Designing a minibinder against a pyridoxamine 5'-phosphate oxidase N-terminal domain-containing protein

Target sequence: MARKMTVEEREAFLAEVHVGVVGVAREDGRAPLTVPIWYLYAPGGELVINTGKGSLKHRLIEAAGRISLSVQVETPPYRYVTVEGPVTAITTSAEEDLEAVAHRYLEKEAAEGFLAAMAGADEVTIRVRPEHWISSDFRE

Starting binder, 76 residues: MEEFIKRLEKILETIDNYEAVISEIRILPPRFKGEDPKFVRSLESFLNFFQINYSDEENPDEKLRKFLKKFIKFYR

Modelled complex:
């Protein structure tokens, strides 16, 4: 049976390493853009994503000023968290922004290769304040 | 590993489409992948990253080529 997570549980789940799906509104009557993404999060903090400057998601996020992010486990027992909120900042990515996401998702050697590949890439870092949450936990 | 890198460089030289590049890399014979498991895992992680994060780029073909060239150079 599914239950709602506590505040501590949903924040801990979001802080675990998951591939997220970001959702962002479009203006032209089309369904929201939904694409996978790596993200950063620590309990009590903001969501942080990095993306190519000028990518479709960058342009739509800038225009909409809000996103949602959904993360889940894909095998039983299922768990998921969806969080949404306003964009609080969009900045040119610094080296440390890319280092943080690389080390979150990759082992050391892979992260070094990733960072070497990304050297000089034109990226933006987008910060989002969590405002509204949905969660479900099918364990037990 | 040197032969695997030569194969990667040939793929990049002859195939422009980023999806086709990724597909060609993934179907390479297991003998190349078994020679350096750490390099192979790093490469697969990078390809997954690109597919997750860059498929909505305006020019993904050019971007993958640039990133992979730098990736390969790092491991030489």
């Amino acid at each position: 049976m599914a239950r709602k997570m506590t505040v501590e549980e949903r924040e801990a789940f979001l802080a675990e390493v998951h591939v997220g799906v970001v959702g962002v509104a479009r203006e032209d009557g089309r369904a929201p853009l939904t694409v996978p993404i790596w993200y950063l999060y620590a309990p009590g903090g903001e969501l942080v994503i990095n993306t190519g400057k000028g990518s479709l998601k960058h342009r739509l996020i800038e225009a909409a000023g809000r996103i949602s992010l959904s993360v889940q486990v894909e095998t039983p027992p299922y768990r998921y968290v969806t969080v949404e909120g306003p964009v609080t900042a969009i900045t040119t990515s610094a080296e440390e922004d890319l280092e943080a996401v690389a080390h979150r998702y990759l082992e050391k050697e892979a992260a070094e290769g990733f960072l070497a590949a990304m050297a000089g890439a034109d990226e933006v870092t987008i910060r989002v304040r969590p405002e509204h949450w949905i969660s479900s936990d099918f364990r037990e | 590993m040197e032969e695997f890198i030569k194969r990667l460089e040939k793929i990049l030289e002859t195939i422009d489409n980023y999806e086709a590049v990724i597909s060609e890399i993934r179907i390479l014979p297991p003998r190349f992948k078994g020679e350096d498991p750490k390099f192979v895992r790093s490469l697969e992680s990078f390809l997954n990253f690109f597919q997750i994060n860059y498929s909505d780029e305006e020019n993904p073909d050019e971007k993958l080529r640039k990133f992979l060239k730098k990736f390969i150079k790092f491991y030489r």

The site included a target helix spanning E109 to M118, neighboring strand and loop residues such as P36, I37, W38 and E123, and the stretch from N50 to K57. The binder met it with helices 4 and 5 and the loop between them. All structures and binding effects here were predicted by computer, not observed in experiments. Each round changed binder residues in the template, the best design so far.

Round 1 made Y54→T/F67→D. Y54, in helix 4, had touched target M118 and hydrogen-bonded to E123; F67, in helix 5, had covered target A117, M118 and A121. Predicted binding was reduced, and the variant could not be placed reliably. Losing both rings and bringing a charge to a nonpolar patch were plausible causes.

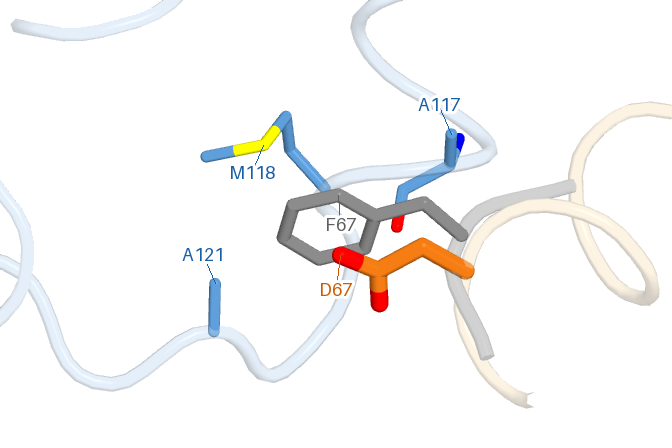
F67→D beside target A117, M118 and A121, with the old side chain gray, the new one orange and target residues blue. Here and below, any dashes link polar atoms that lie close in one sampled model; the text goes by what most predictions agree on, which may be fewer bonds.

Round 2 tried F46→H/D56→R. F46, in helix 4, had rested against target F114 and A117. The loop residue D56 had hydrogen-bonded to the backbone of target L56 and K57 and formed a salt bridge with that lysine. The pair was predicted to be very harmful, leaving the binding position uncertain. Arginine could have repelled the lysine, and histidine offered less hydrophobic surface.

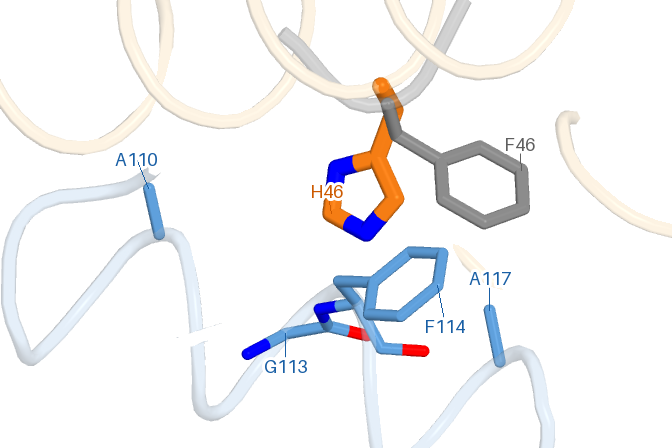
F46→H near target A110, G113, F114 and A117.

In round 3, F46→Y/F74→L altered that same helix 4 ring and one in helix 5 that lay over target E112, G113 and A116. The variant scored below the template and had no dependable placement. The added hydroxyl or the lost flat ring may have fitted the target helix poorly.

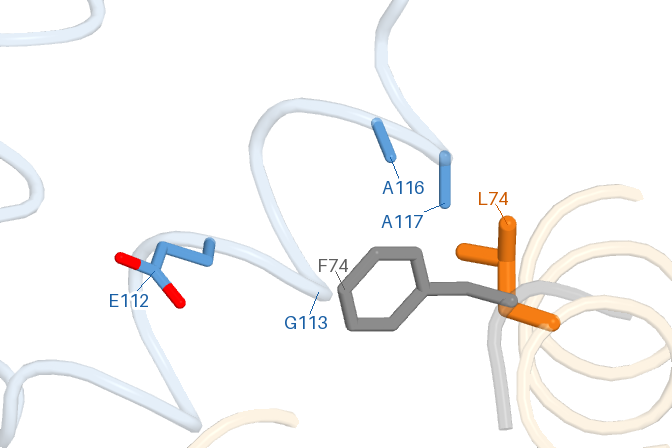
F74→L near target E112, G113, A116 and A117.

Round 4 combined K38→R/S45→L/Y54→E/F74→L. In helix 4, K38 had touched target E109, and S45 had grazed target L106 and A110; Y54 and F74 had the contacts already described. The combination was expected to reduce affinity, and its geometry was unresolved. One possible cause was a glutamate facing target E123.

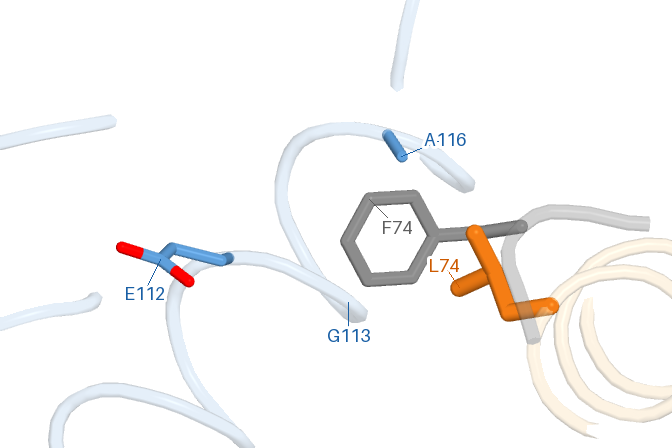
F74→L beside target E112, G113 and A116.

Round 5 paired Y54→E/F71→Y, replacing the hydrogen-bond donor to target E123 and a helix 5 ring lying over target G113 and A117. The modelled interface deteriorated, with no trustworthy arrangement of the chains. Charge repulsion was again a candidate, as was crowding by the new hydroxyl.

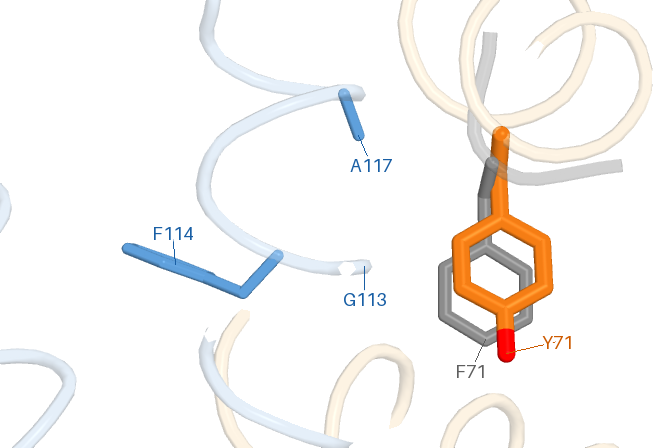
F71→Y near target G113, F114 and A117.

Round 6 made K70→R/F74→I in helix 5. K70 had touched target A117 and hydrogen-bonded to the backbone of A119, while F74 covered target G113 and its neighbors. Predicted binding was reduced, and placement was uncertain. Arginine kept the charge, but the branched isoleucine may have suited both the binder helix and the shallow target surface poorly.

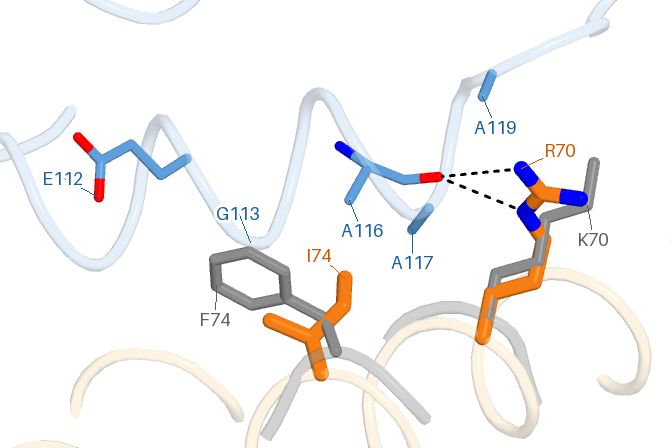
K70→R/F74→I near target E112, G113, A116, A117 and A119.

Round 7 introduced S42→Y/F74→H. S42, in helix 4, had touched only target A110, and F74 had lain over target E112, G113 and A116. The pair was predicted to be helpful and became the template. Y42 reached target E107, E109 and A110, while H74 kept the old ring's partners. Binder R41 gained a salt bridge to target E107, although binder K38 lost its contact. Broader coverage by tyrosine, or a more polar ring beside target E112, could have explained the gain.

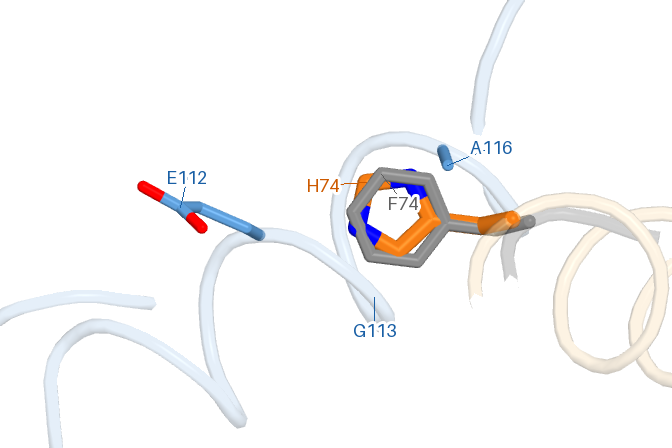
F74→H beside target E112, G113 and A116.

Round 8 tested N53→I/D56→S/E57→D/F71→H. N53, in helix 4, had hydrogen-bonded to the backbone of target W38, and D56 had held target K57. Binder E57 had brushed target G52 and S55, and F71 had covered target G113 and A117. The variant scored far below the template and could not be positioned with confidence. Removing the polar anchors at 53 and 56 may have contributed.

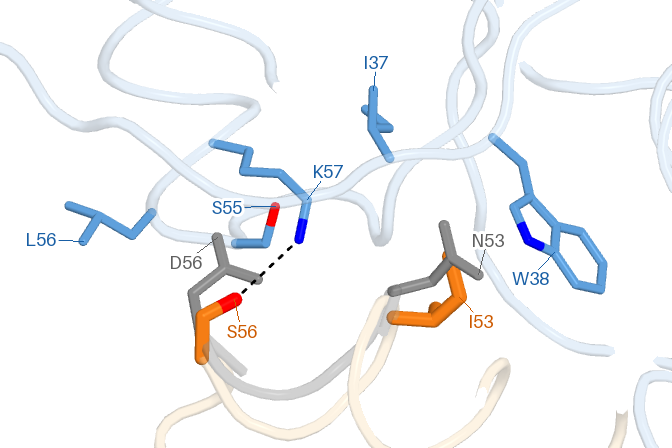
D56→S/N53→I near target I37, W38, S55, L56 and K57.

Round 9 made I52→M/N53→D. I52, in helix 4, had contacted target V19, P36 and I37; N53 had engaged target W38 and, through its backbone, K57. Predicted binding was greatly improved, and both changes were carried forward. M52 lay against target P36, I37 and W38. D53 gave up the W38 bond but formed a salt bridge with target K57, despite sitting near the like-charged E123. That ion pair and methionine's flexible fit were both plausible contributors.

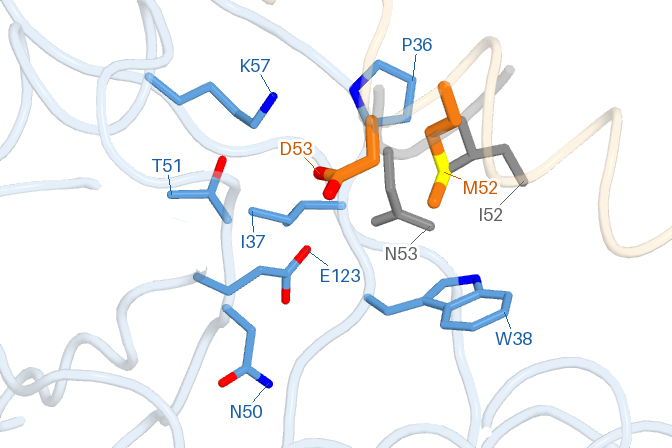
N53→D/I52→M among target P36, I37, W38, T51, K57 and E123.

In round 10, F49→Y/F71→W enlarged two rings. F49, in helix 4, had nestled against target W38, F114 and M118, and F71 against target G113 and A117. The modelled interface deteriorated sharply. Both rings kept their partners and Y49 gained a hydrogen bond to target E123, but binder Y75 lost its bond to the backbone of target G113. Tryptophan's bulk may have disturbed the seating of helix 5.

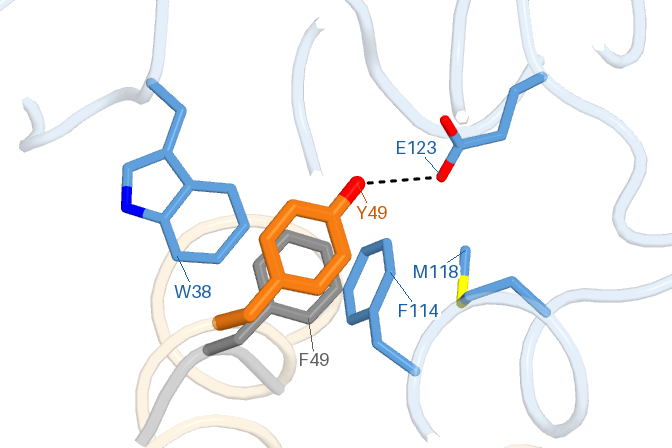
F49→Y among target W38, F114, M118 and E123.

Round 11 combined E24→K/F49→Y/E57→A/E58→P. E24, in helix 2, and E58, in the loop, had lacked stable target contacts. F49 had sat against target W38, F114 and M118, and E57 had skimmed target G52, K53 and S55. The set was expected to enhance affinity and became the template. Y49 kept its partners without bonding to target E123, P58 met target G54, and A57 grazed target S55. Binder D53 gained a hydrogen bond to target T51, and binder Y54 reached target G52. Proline may have steadied the loop, though no change was tested alone.

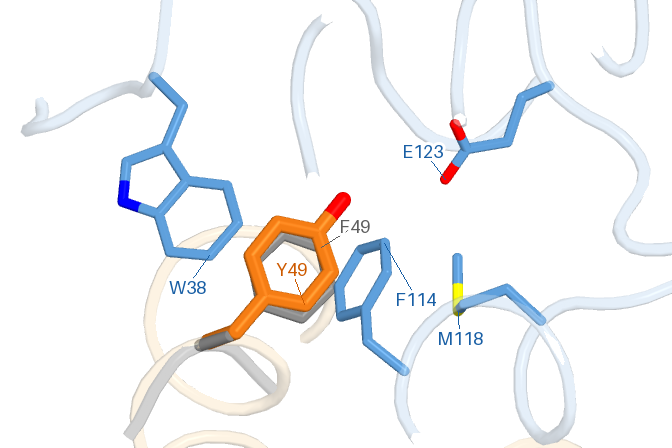
F49→Y among target W38, F114, M118 and E123.

Round 12 tried Y18→F/F71→W. Y18, in helix 2, had made no lasting target contact, whereas F71 covered target G113 and A117. The variant scored below the template. W71 reached nothing new, and binder Y49 again bonded to target E123. Two setbacks involving W71 suggested that the larger ring fitted poorly, although an effect of F18 on the fold remained possible.

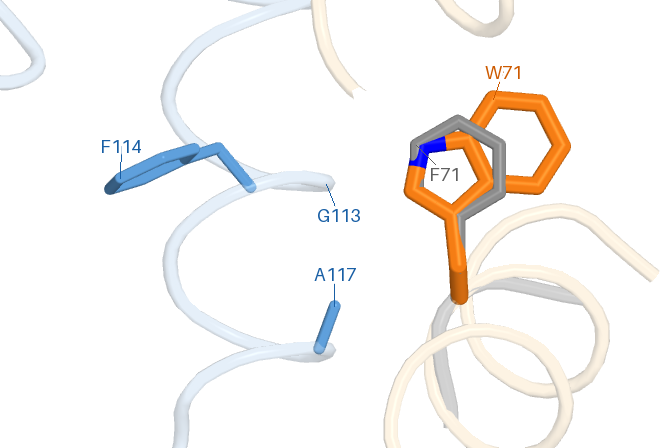
F71→W beside target G113, F114 and A117.

Round 13 made S45→N/F46→Y/D53→G/F71→L. S45 had grazed target L106, and F46 had contacted target F114, A117 and M118. D53 had bonded to target T51 and K57, and F71 had covered target G113 and A117. Together these were predicted to be very harmful. N45 touched target L106 and L71 kept the old partners, but Y46 shifted toward target A110, leaving A117 and M118. G53 lost the salt bridge and hydrogen bonds. The missing anchor and displaced ring probably outweighed the new contacts.

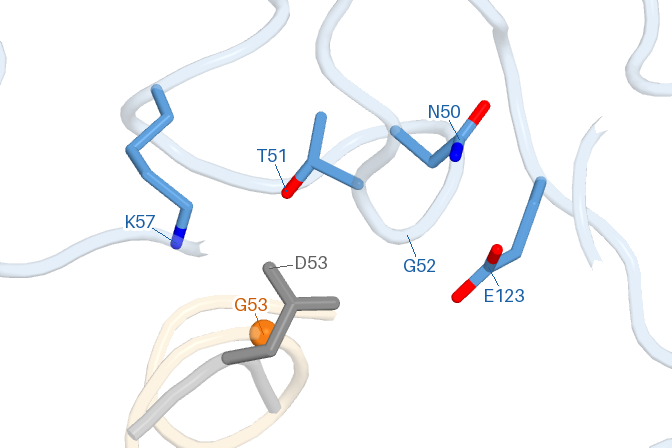
D53→G near target N50, T51, G52, K57 and E123.

Round 14 tested Y54→F/F67→A. Y54 had touched target G52, M118 and E123, donating a hydrogen bond to the last; F67 had spanned target A117, M118 and A121. Predicted binding was reduced. F54 kept its neighbors but lost the bond, and A67 reached only target A117. Binder F46 also left target M118, suggesting looser packing around that methionine.

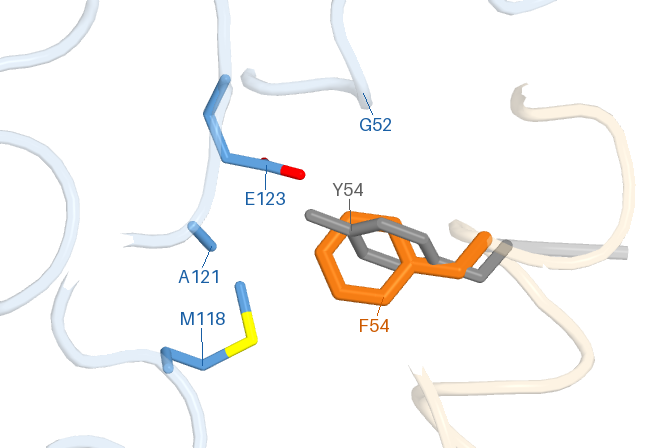
Y54→F beside target G52, M118, A121 and E123.

Round 15 changed the loop with A57→K/P58→A. A57 had lightly contacted target S55, and P58 had rested on target G54. The pair was expected to reduce affinity greatly. The new lysine touched target G52 and S55, but A58 made no stable contact, and binder Y54 lost packing against target G52 and E123. A more flexible loop, or a positive charge near the target's lysines, might have been responsible.

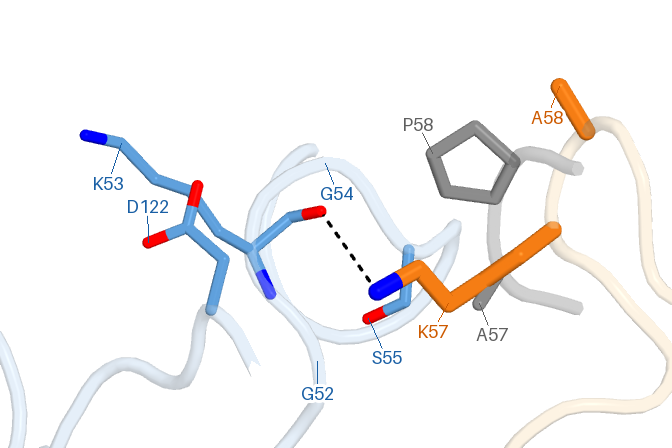
A57→K/P58→A near target G52, K53, G54, S55 and D122.

Round 16 combined Y49→L/D56→G/A57→S/P58→D. Y49 had contacted target W38, F114 and M118, D56 had gripped target L56 and K57, and A57 and P58 had bordered target S55 and G54. The variant scored far below the template, with no credible binding geometry. Like the earlier replacements of D56, this one removed the carboxylate, but losing the ring and the proline could also have mattered.

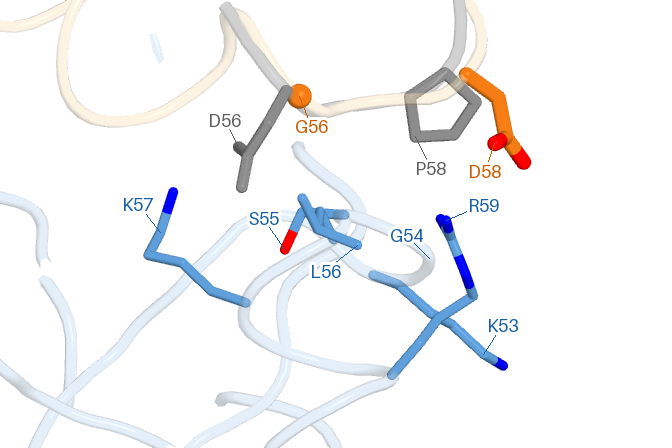
D56→G/P58→D near target G54, S55, L56 and K57, with the variant overlaid on the template's pose.

Round 17 made I11→V/F46→L. I11, in helix 1, had no persistent target contact; F46 had touched target F114, A117 and M118. The changes were predicted to be harmful. L46 kept target F114 and A117 but missed M118. Leucine probably filled this space less well, though valine could also have loosened the binder's fold.

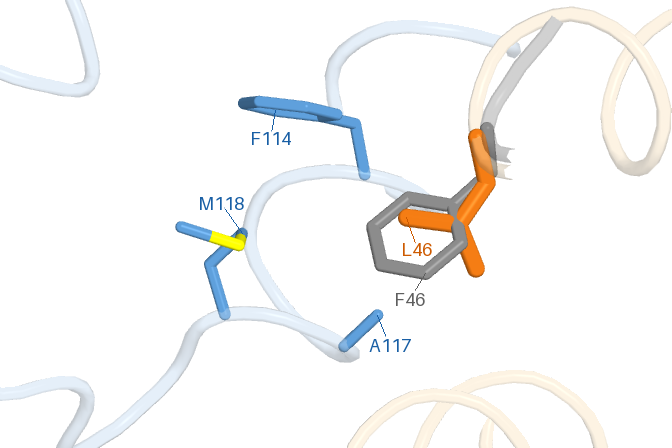
F46→L beside target F114, A117 and M118.

Round 18 tried Y54→R/F71→W/H74→F/Y75→F. Y54 had bonded to target E123, while F71 and H74 lay along the target helix around G113. Y75, also in helix 5, had hydrogen-bonded to the backbone of target E109 and G113. The modelled interface deteriorated severely. R54 formed a salt bridge with target E123, and W71 and F74 kept their predecessors' partners. However, F75 lost the backbone bonds, and binder Y49 left target M118. The new ion pair apparently could not offset the other changes.

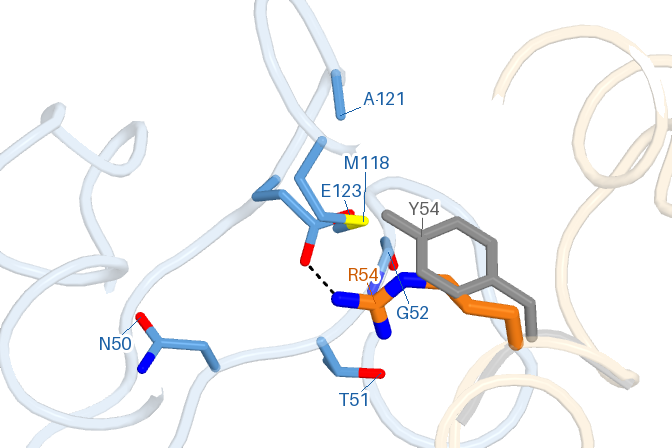
Y54→R near target T51, G52, M118, A121 and E123.

The best design came from round 11 and carried E24→K/S42→Y/F49→Y/I52→M/N53→D/E57→A/E58→P/F74→H. It scored far above the start, with a confidently predicted interface.

Final sequence: MEEFIKRLEKILETIDNYEAVISKIRILPPRFKGEDPKFVRYLESFLNYFQMDYSDAPNPDEKLRKFLKKFIKHYR

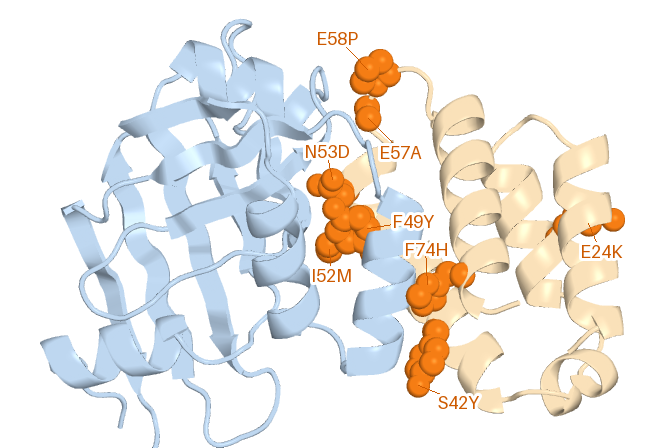
The final complex, with the target pale blue, the binder pale orange and side chains that differ from the start as orange spheres.

Overall, the predictions favored aromatic cover for the target helix and W38, supplied by binder F46, Y49, F67 and F71, with flexible M52 against target P36, I37 and W38. They favored aspartates at binder 53 and 56 beside target K57, the Y54 hydroxyl toward target E123, and a loop with small A57 and rigid P58. Along the helix and its approach, the favored design placed R41 and Y42 by target E107, H74 over target G113, and K70 and Y75 within hydrogen-bonding reach of the target backbone.

The predictions disfavored variants that shrank the central rings, put tyrosine at 46 or tryptophan at 71, or removed the aspartates, the proline or the hydroxyls at 54 and 75. Because every round combined changes, these preferences remained inferences, and an extra hydrogen bond or salt bridge did not by itself ensure better predicted binding.